User: The target is the ribonuclease P protein component from Candidatus Wolfebacteria.

Target sequence: MLQKFFRLPIQEWMKDKKSKTIAIKGNFFIVRKRENGKNFSRFGVLASAKVFRGAVKRNRIKRKIFEAIRVSGLCQIPGKDILISVLPVAAGLPEEKIMESLPIILEKI

Starting antibody Fv, numbered sequentially along each chain: VH: EVQLQQSGPELVKPGASVKISCKASGYTFKYHKMHWVKQSHGKSLEWVGYTFSSYNKIGYNQKFKSKATLTLDNSSRTAYMELRSLTSEDSAVYYCVRSDFDDDGIGVFYWGQGTTLTVSS VL: DIKMTQSPSSMYASLGERVTITCKASQGIENVLSWFQQKPGKSPKTLIYRADKLEDGVPSRFSGSGSGQDYSLTISSLEYEDMGIYYCLQAEASPWTFGAGTKLELK

A model of the two together, with the target as the first chain:
Amino acid sequence: MLQKFFRLPIQEWMKDKKSKTIAIKGNFFIVRKRENGKNFSRFGVLASAKVFRGAVKRNRIKRKIFEAIRVSGLCQIPGKDILISVLPVAAGLPEEKIMESLPIILEKI
Amino acid sequence: EVQLQQSGPELVKPGASVKISCKASGYTFKYHKMHWVKQSHGKSLEWVGYTFSSYNKIGYNQKFKSKATLTLDNSSRTAYMELRSLTSEDSAVYYCVRSDFDDDGIGVFYWGQGTTLTVSS
Amino acid sequence: DIKMTQSPSSMYASLGERVTITCKASQGIENVLSWFQQKPGKSPKTLIYRADKLEDGVPSRFSGSGSGQDYSLTISSLEYEDMGIYYCLQAEASPWTFGAGTKLELK
Repeated sequence: MLQKFFRLPIQEWMKDKKSKTIAIKGNFFIVRKRENGKNFSRFGVLASAKVFRGAVKRNRIKRKIFEAIRVSGLCQIPGKDILISVLPVAAGLPEEKIMESLPIILEKI
Repeated sequence: EVQLQQSGPELVKPGASVKISCKASGYTFKYHKMHWVKQSHGKSLEWVGYTFSSYNKIGYNQKFKSKATLTLDNSSRTAYMELRSLTSEDSAVYYCVRSDFDDDGIGVFYWGQGTTLTVSS
Repeated sequence: DIKMTQSPSSMYASLGERVTITCKASQGIENVLSWFQQKPGKSPKTLIYRADKLEDGVPSRFSGSGSGQDYSLTISSLEYEDMGIYYCLQAEASPWTFGAGTKLELK
């Protein structure tokens, strides 16, 4: 489970209108990145009710994504604030199918 | 136990280049990230930059960007720092430093033994 | 760059005294601060990481505290082996920046 220190404060992200944002789109995810000036990267995950029915399922997929980020060592990369959104096309798919595509888009960070 | 073994002391003339090595051994070197630090006599320590081979990332302190070239050989688990166009201001002890984040955030720092560089005409 | 202002630059203390060394950052560093001890001719040794976490094998008489911009290293009861130079480091932002050091000498 990715610790709070490496978690992106999403509310502050959403309020920031001035930072340059680069978007990378994959099959089931869109990854948005900004420079943060830190010696590490921070990650946030958005999983809407439109994609995942019920809070339990949303929280489970978020935990799996954060764990994948933790074990990958991506937070060791300096300088990036990363927001990962699960796309609507993932709705109704098994979590395993969705998670299989995550490494592909994380390689582009 | 993480161990960082640096190459031996160097005595060089102004204008030359030098390549300092740092070999990692012991405990698993999980993220293959290495930092370099300069310590001038009578001065505080200065960070030179890092290499992170797992993601092919290299970063430099802007102050050292034109002075240093950082490389890494994963097969030998050895990091290198090349310093070019040497002057007396480059005379210092240079350290390689491992610092990875652990599961709870910021990890511990492990220092090499240091390499003394003397630039003398 | 984040400037680290370390105080004092040097000090004398007696065995058994409580010793406190401070570092002030020019901006908040979110507890990404470490303390090192350096003996003559040796590389630095980690004492404290993440402001208040004691490194394995470091005596419990060492402690760290602070948050935001203001940080302290405390030795609760000074021992002979504690002589040396102490440095703080912020690793929150690039570049890493160090305090100028505190030389601790036996009175």

Reply: All structures and binding changes here are computed predictions, unconfirmed by measurement.

User: Heavy H32 has no steady contact with the target. Would ordering H to Y at position 32 give me a better binder?

Reply: No, a far worse one is predicted. The mutant cannot be placed reliably on the target, so contacts do not explain the loss. Heavy H32 stays.

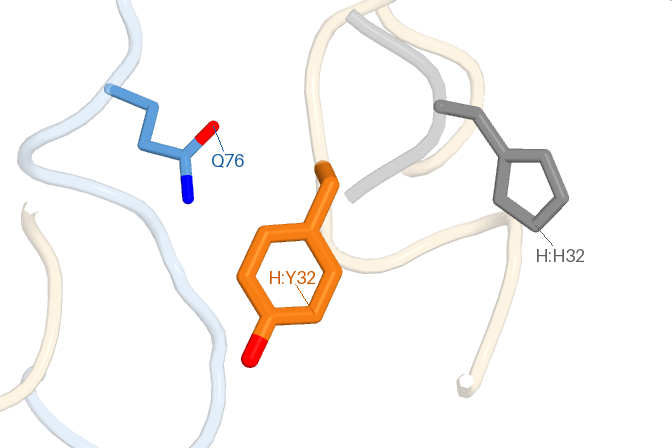
Heavy H to Y at position 32 near target Q76, with the old side chain gray, the new one orange and the target blue. These views use one predicted model apiece and draw its polar contacts as dashes; the description keeps to bonds found in a majority of the models.

User: Light E92 forms a salt bridge with target K38, a backbone hydrogen bond with N39 and a contact with F40. Does E to Y at position 92 improve affinity?

Reply: Yes, predicted affinity improves greatly, and this becomes the best design so far. Tyrosine keeps the backbone bond, hydrogen-bonds to target K38 and lies against both K38 and F40. Covering these side chains with a ring seems worth more than pairing charges.

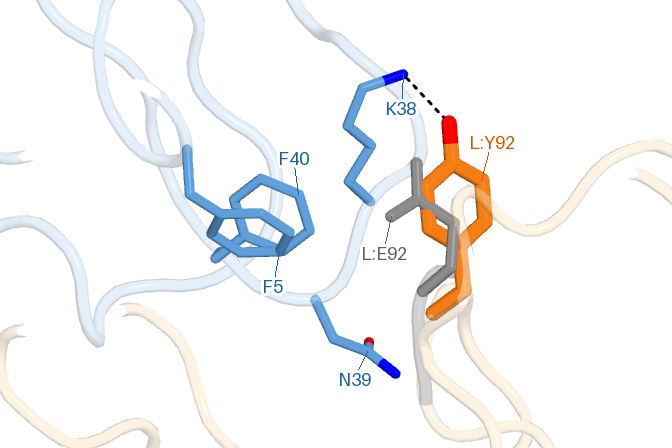
Light E to Y at position 92, with target F5, K38, N39 and F40.

User: Heavy Y55 hydrogen-bonds to the target's S72 backbone and rests against G73, L74 and I77. What does Y to K at position 55 do to binding strength?

Reply: Predicted binding strength decreases, so tyrosine stays. The antibody shifts, and the lysine bonds to the backbone of target I109. New contacts form, but heavy K33 and F101 lose their bonds to target Q76, suggesting that the ring helps hold the antibody in position.

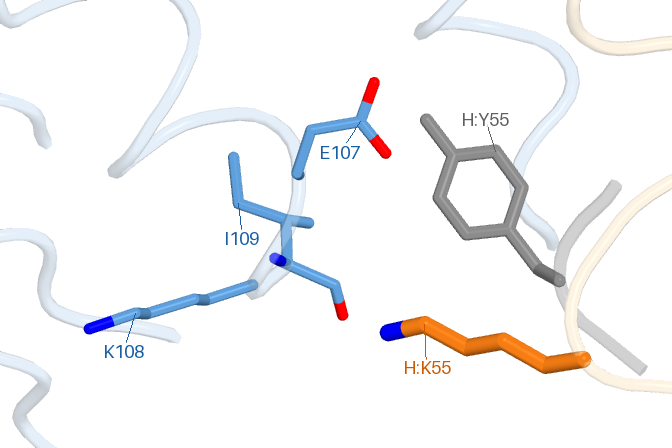
Heavy Y to K at position 55, with the old binder overlaid on the new pose beside target E107, K108 and I109.

User: Heavy S53 has no lasting contact, while heavy F101 touches target F5, F6, N39 and F40 and bonds to Q76 through its backbone. Would S to A at position 53 with F to I at position 101 outcompete the best design so far?

Reply: No, it is expected to lose, so neither is kept. Alanine makes no steady contact, and isoleucine reaches only target F6 and Q76. Poorer packing against the target's phenylalanines is a likely cause, though the substitutions are not separated.

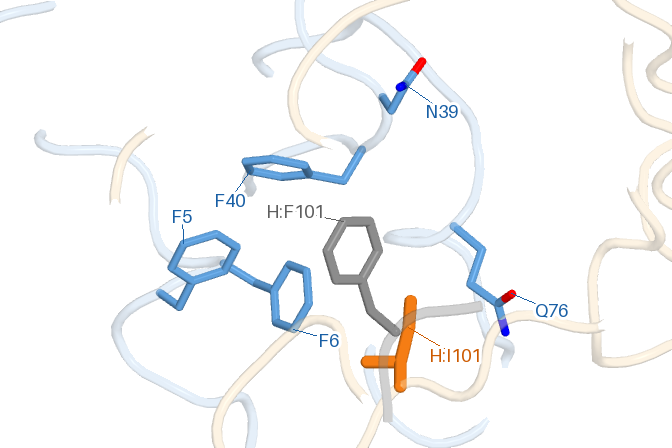
Heavy F to I at position 101, with target F5, F6, N39, F40 and Q76.

User: Heavy K30 has no steady contact, and heavy Y50 leans on target P78. Is complex formation favoured by K to Q at position 30 with Y to R at position 50?

Reply: It is predicted to be disfavoured, and both are dropped. Glutamine finds no partner, and arginine still touches target P78. A ring may suit proline better, but the contacts do not explain the result.

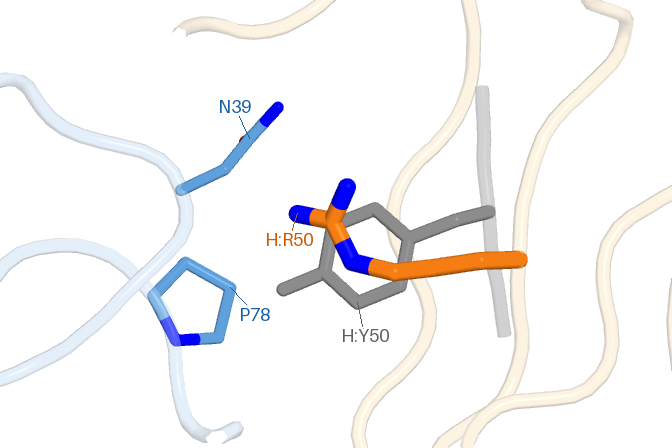
Heavy Y to R at position 50, with target N39 and P78.

User: Heavy Y55 sits against target S72 to L74 and I77, and light Y92 against target K38 to F40. Would heavy Y to V at position 55 with light Y to D at position 92 give a better binder?

Reply: No, the prediction is far worse, so both tyrosines stay. No dependable bound arrangement emerges. Replacing both rings with short side chains may remove too much packing.

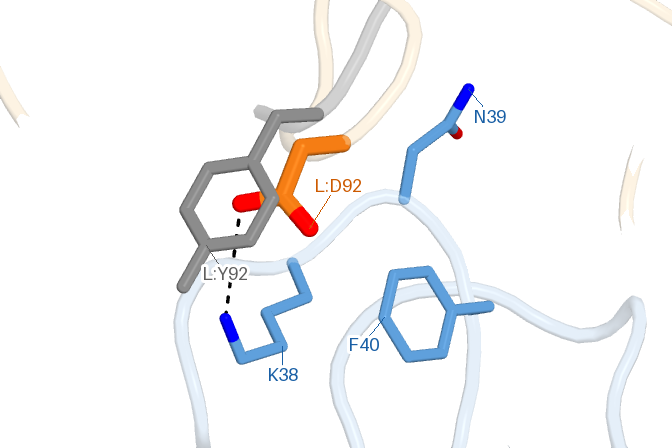
Light Y to D at position 92, with target K38, N39 and F40.

User: Light Y92 covers target K38 and F40 and bonds to K38 and N39. Does Y to Q at position 92 alone improve affinity?

Reply: No, computed affinity drops sharply, and tyrosine is retained. Only the backbone bond to target N39 survives, which suggests that tyrosine's advantage lies in its side-chain contacts.

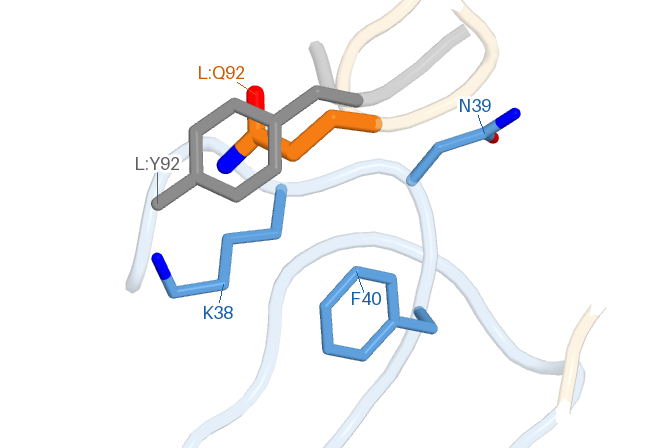
Light Y to Q at position 92, with target K38, N39 and F40.

User: Heavy D103 forms a salt bridge with target R70, and light V32 touches target F5. How does heavy D to Q at position 103 with light V to F at position 32 affect binding strength?

Reply: Modelled binding strength decreases, so neither is kept. Glutamine loses the salt bridge and bonds through its backbone to target Q3. The new phenylalanine reaches target F5 and F40, while heavy F101 loses F5. The lost charge or competition between rings could be responsible.

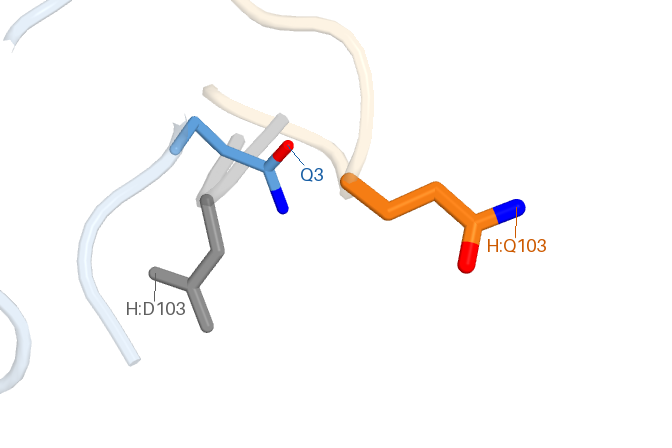
Heavy D to Q at position 103, with the old binder overlaid on the new pose beside target Q3.

User: Heavy Y55 bonds to target S72 and covers G73, L74 and I77. Would Y to I at position 55 outcompete the best design so far?

Reply: No, it is expected to lose by a wide margin, so tyrosine stays. Isoleucine only grazes target I77. Hydrophobicity alone seems insufficient without tyrosine's reach and hydrogen bond.

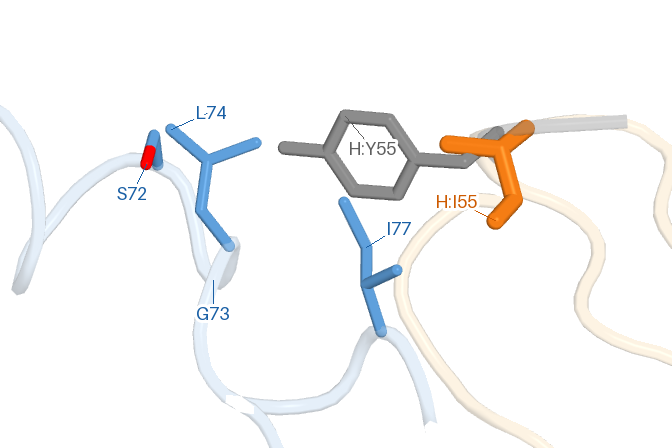
Heavy Y to I at position 55, with target S72, G73, L74 and I77.

User: Heavy K33 bonds to the target's Q76 backbone, and heavy S54 has no steady contact. Is complex formation favoured by K to R at position 33 with S to R at position 54?

Reply: It is predicted to be favoured, and both carry forward. Heavy R33 bonds to the backbones of target N39 and Q76 and lies against Q76. Heavy R54 touches target S72 and bonds to its backbone. Long hydrogen-bond donors plausibly suit these backbone oxygens, though neither earns the credit alone.

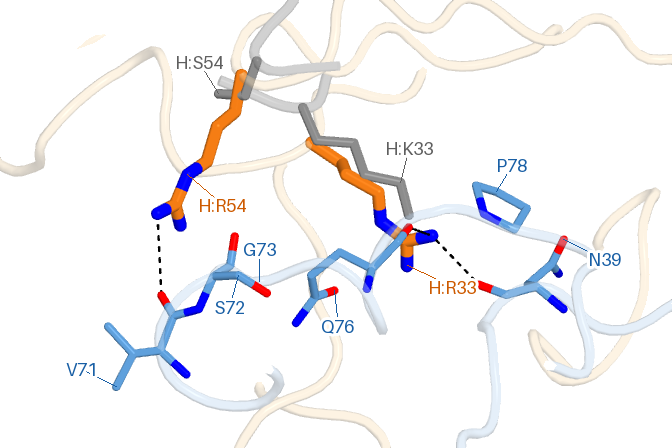
Heavy K to R at position 33 and S to R at position 54, with target N39, S72 and Q76.

User: Light A93 and S94 both bond to target N39 through their backbones. Would ordering A to Y at position 93 with S to T at position 94 give me a better binder?

Reply: Yes, a better binder is predicted, and both are kept. Light Y93 lies against target K38, while light T94 touches target N39 and makes a backbone bond with G37. Light Y92 trades its bond to target K38 for contact with F5, and heavy R33 adds a bond to target N39. Together they probably fit this target loop more snugly.

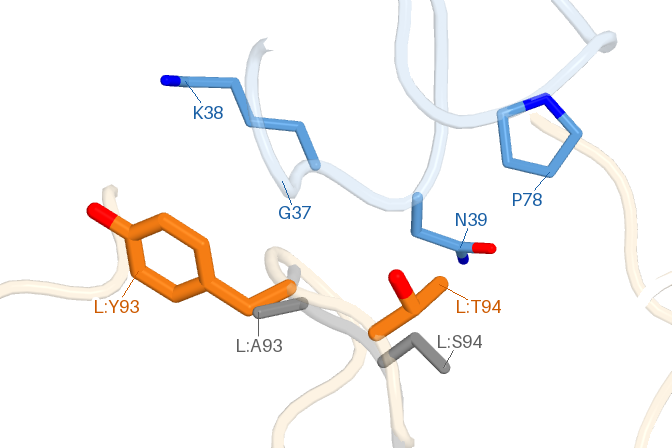
Light A to Y at position 93 and S to T at position 94, with target G37, K38 and N39.

User: Heavy R33 bonds to target N39 and Q76, and heavy R54 now to target V71 and S72. Does R to Q at position 33 with R to T at position 54 improve affinity?

Reply: No, predicted affinity is about steady, so the arginines stay. Glutamine preserves the hydrogen bonds, suggesting that charge is dispensable there. Threonine loses contact, but heavy Y31 engages target V71, S72 and G73, perhaps compensating.

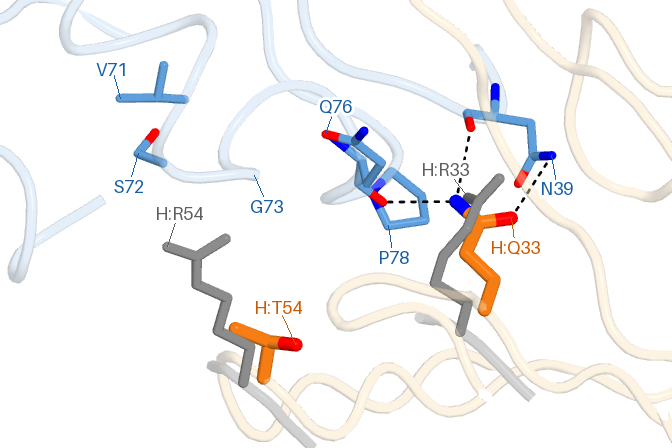
Heavy R to Q at position 33 and R to T at position 54, with target N39, V71, S72 and Q76.

User: Heavy K57 touches target I77, and light T94 meets target G37 and N39. What is the impact of heavy K to Y at position 57 with light T to V at position 94?

Reply: Computed binding strength decreases, and both are dropped. Tyrosine adds contact with target P78 and valine keeps threonine's contacts, so the contacts leave the loss unexplained.

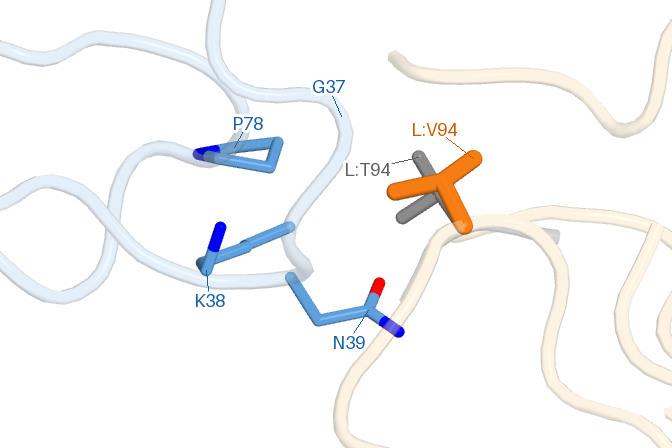
Light T to V at position 94, with target G37, K38, N39 and P78.

User: Heavy F52 rests on target Q76 and I77, and light Y92 meets target F5, K38, N39 and F40. Would heavy F to L at position 52 with light Y to W at position 92 outcompete the best design so far?

Reply: No, it is expected to lose heavily, so neither is kept. Leucine retains target Q76 but loses I77, while tryptophan keeps tyrosine's partners. Either the lost packing or an awkward fit of the larger ring might account for it.

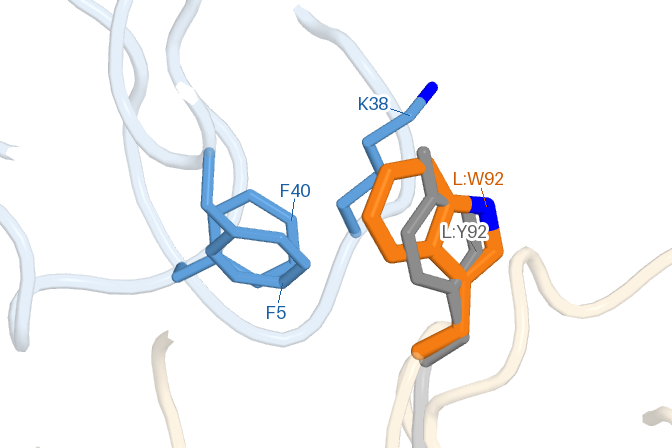
Light Y to W at position 92, with target F5, K38 and F40.

User: Heavy R33 bridges target N39 and Q76. Is complex formation favoured or disfavoured by R to K at position 33?

Reply: Neither; it is predicted to be about unchanged, and arginine stays. Lysine bonds only to target Q76, while light Y93 and T94 gain bonds to target N39, possibly making up the difference.

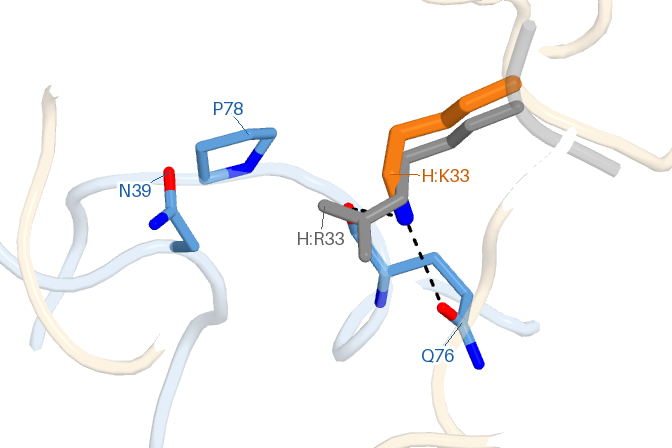
Heavy R to K at position 33, with target N39, Q76 and P78.

User: Which design is best overall, and what does this target want from a binder?

Reply: The best carries the new residues heavy R33 and R54 and light Y92, Y93 and T94, and is predicted to bind far better than the start.

Final sequence: VH: EVQLQQSGPELVKPGASVKISCKASGYTFKYHRMHWVKQSHGKSLEWVGYTFSRYNKIGYNQKFKSKATLTLDNSSRTAYMELRSLTSEDSAVYYCVRSDFDDDGIGVFYWGQGTTLTVSS VL: DIKMTQSPSSMYASLGERVTITCKASQGIENVLSWFQQKPGKSPKTLIYRADKLEDGVPSRFSGSGSGQDYSLTISSLEYEDMGIYYCLQAYYTPWTFGAGTKLELK

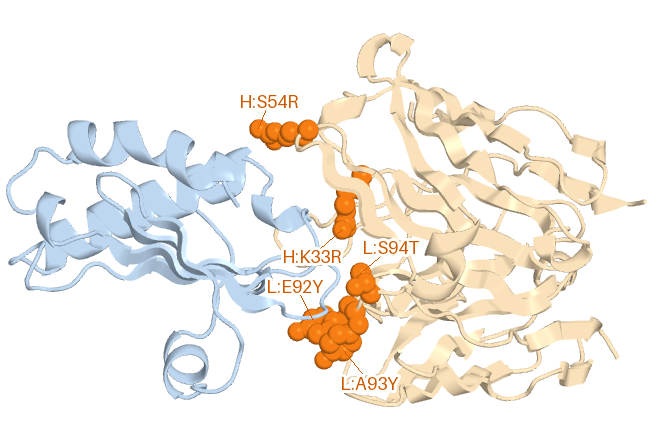
The whole final complex, with the target pale blue, the binder pale orange and the changed side chains as orange spheres.

The predictions favour aromatic side chains on neighbouring target patches. The clearest cases are tyrosine at light 92, against target F5, K38 and F40, and tyrosine at heavy 55, against target S72, L74 and I77. Paired substitutions give less direct support to heavy F101 among the target's phenylalanines, heavy Y50 and F52 along target Q76 to P78, and light Y93 with T94 on target G37 to N39.

Heavy 33 appears to want a hydrogen-bond donor reaching the target's Q76 backbone, with arginine, lysine or glutamine all serving. Arginine at heavy 54 adds backbone bonds but seems replaceable.

The predictions argue against trading the interface rings for aliphatic or polar side chains. Extra rings are no general remedy, however: mutants adding them at light 32 or heavy 57 fare worse, and tyrosine at heavy 32 fares far worse even though the histidine there has no steady target contact.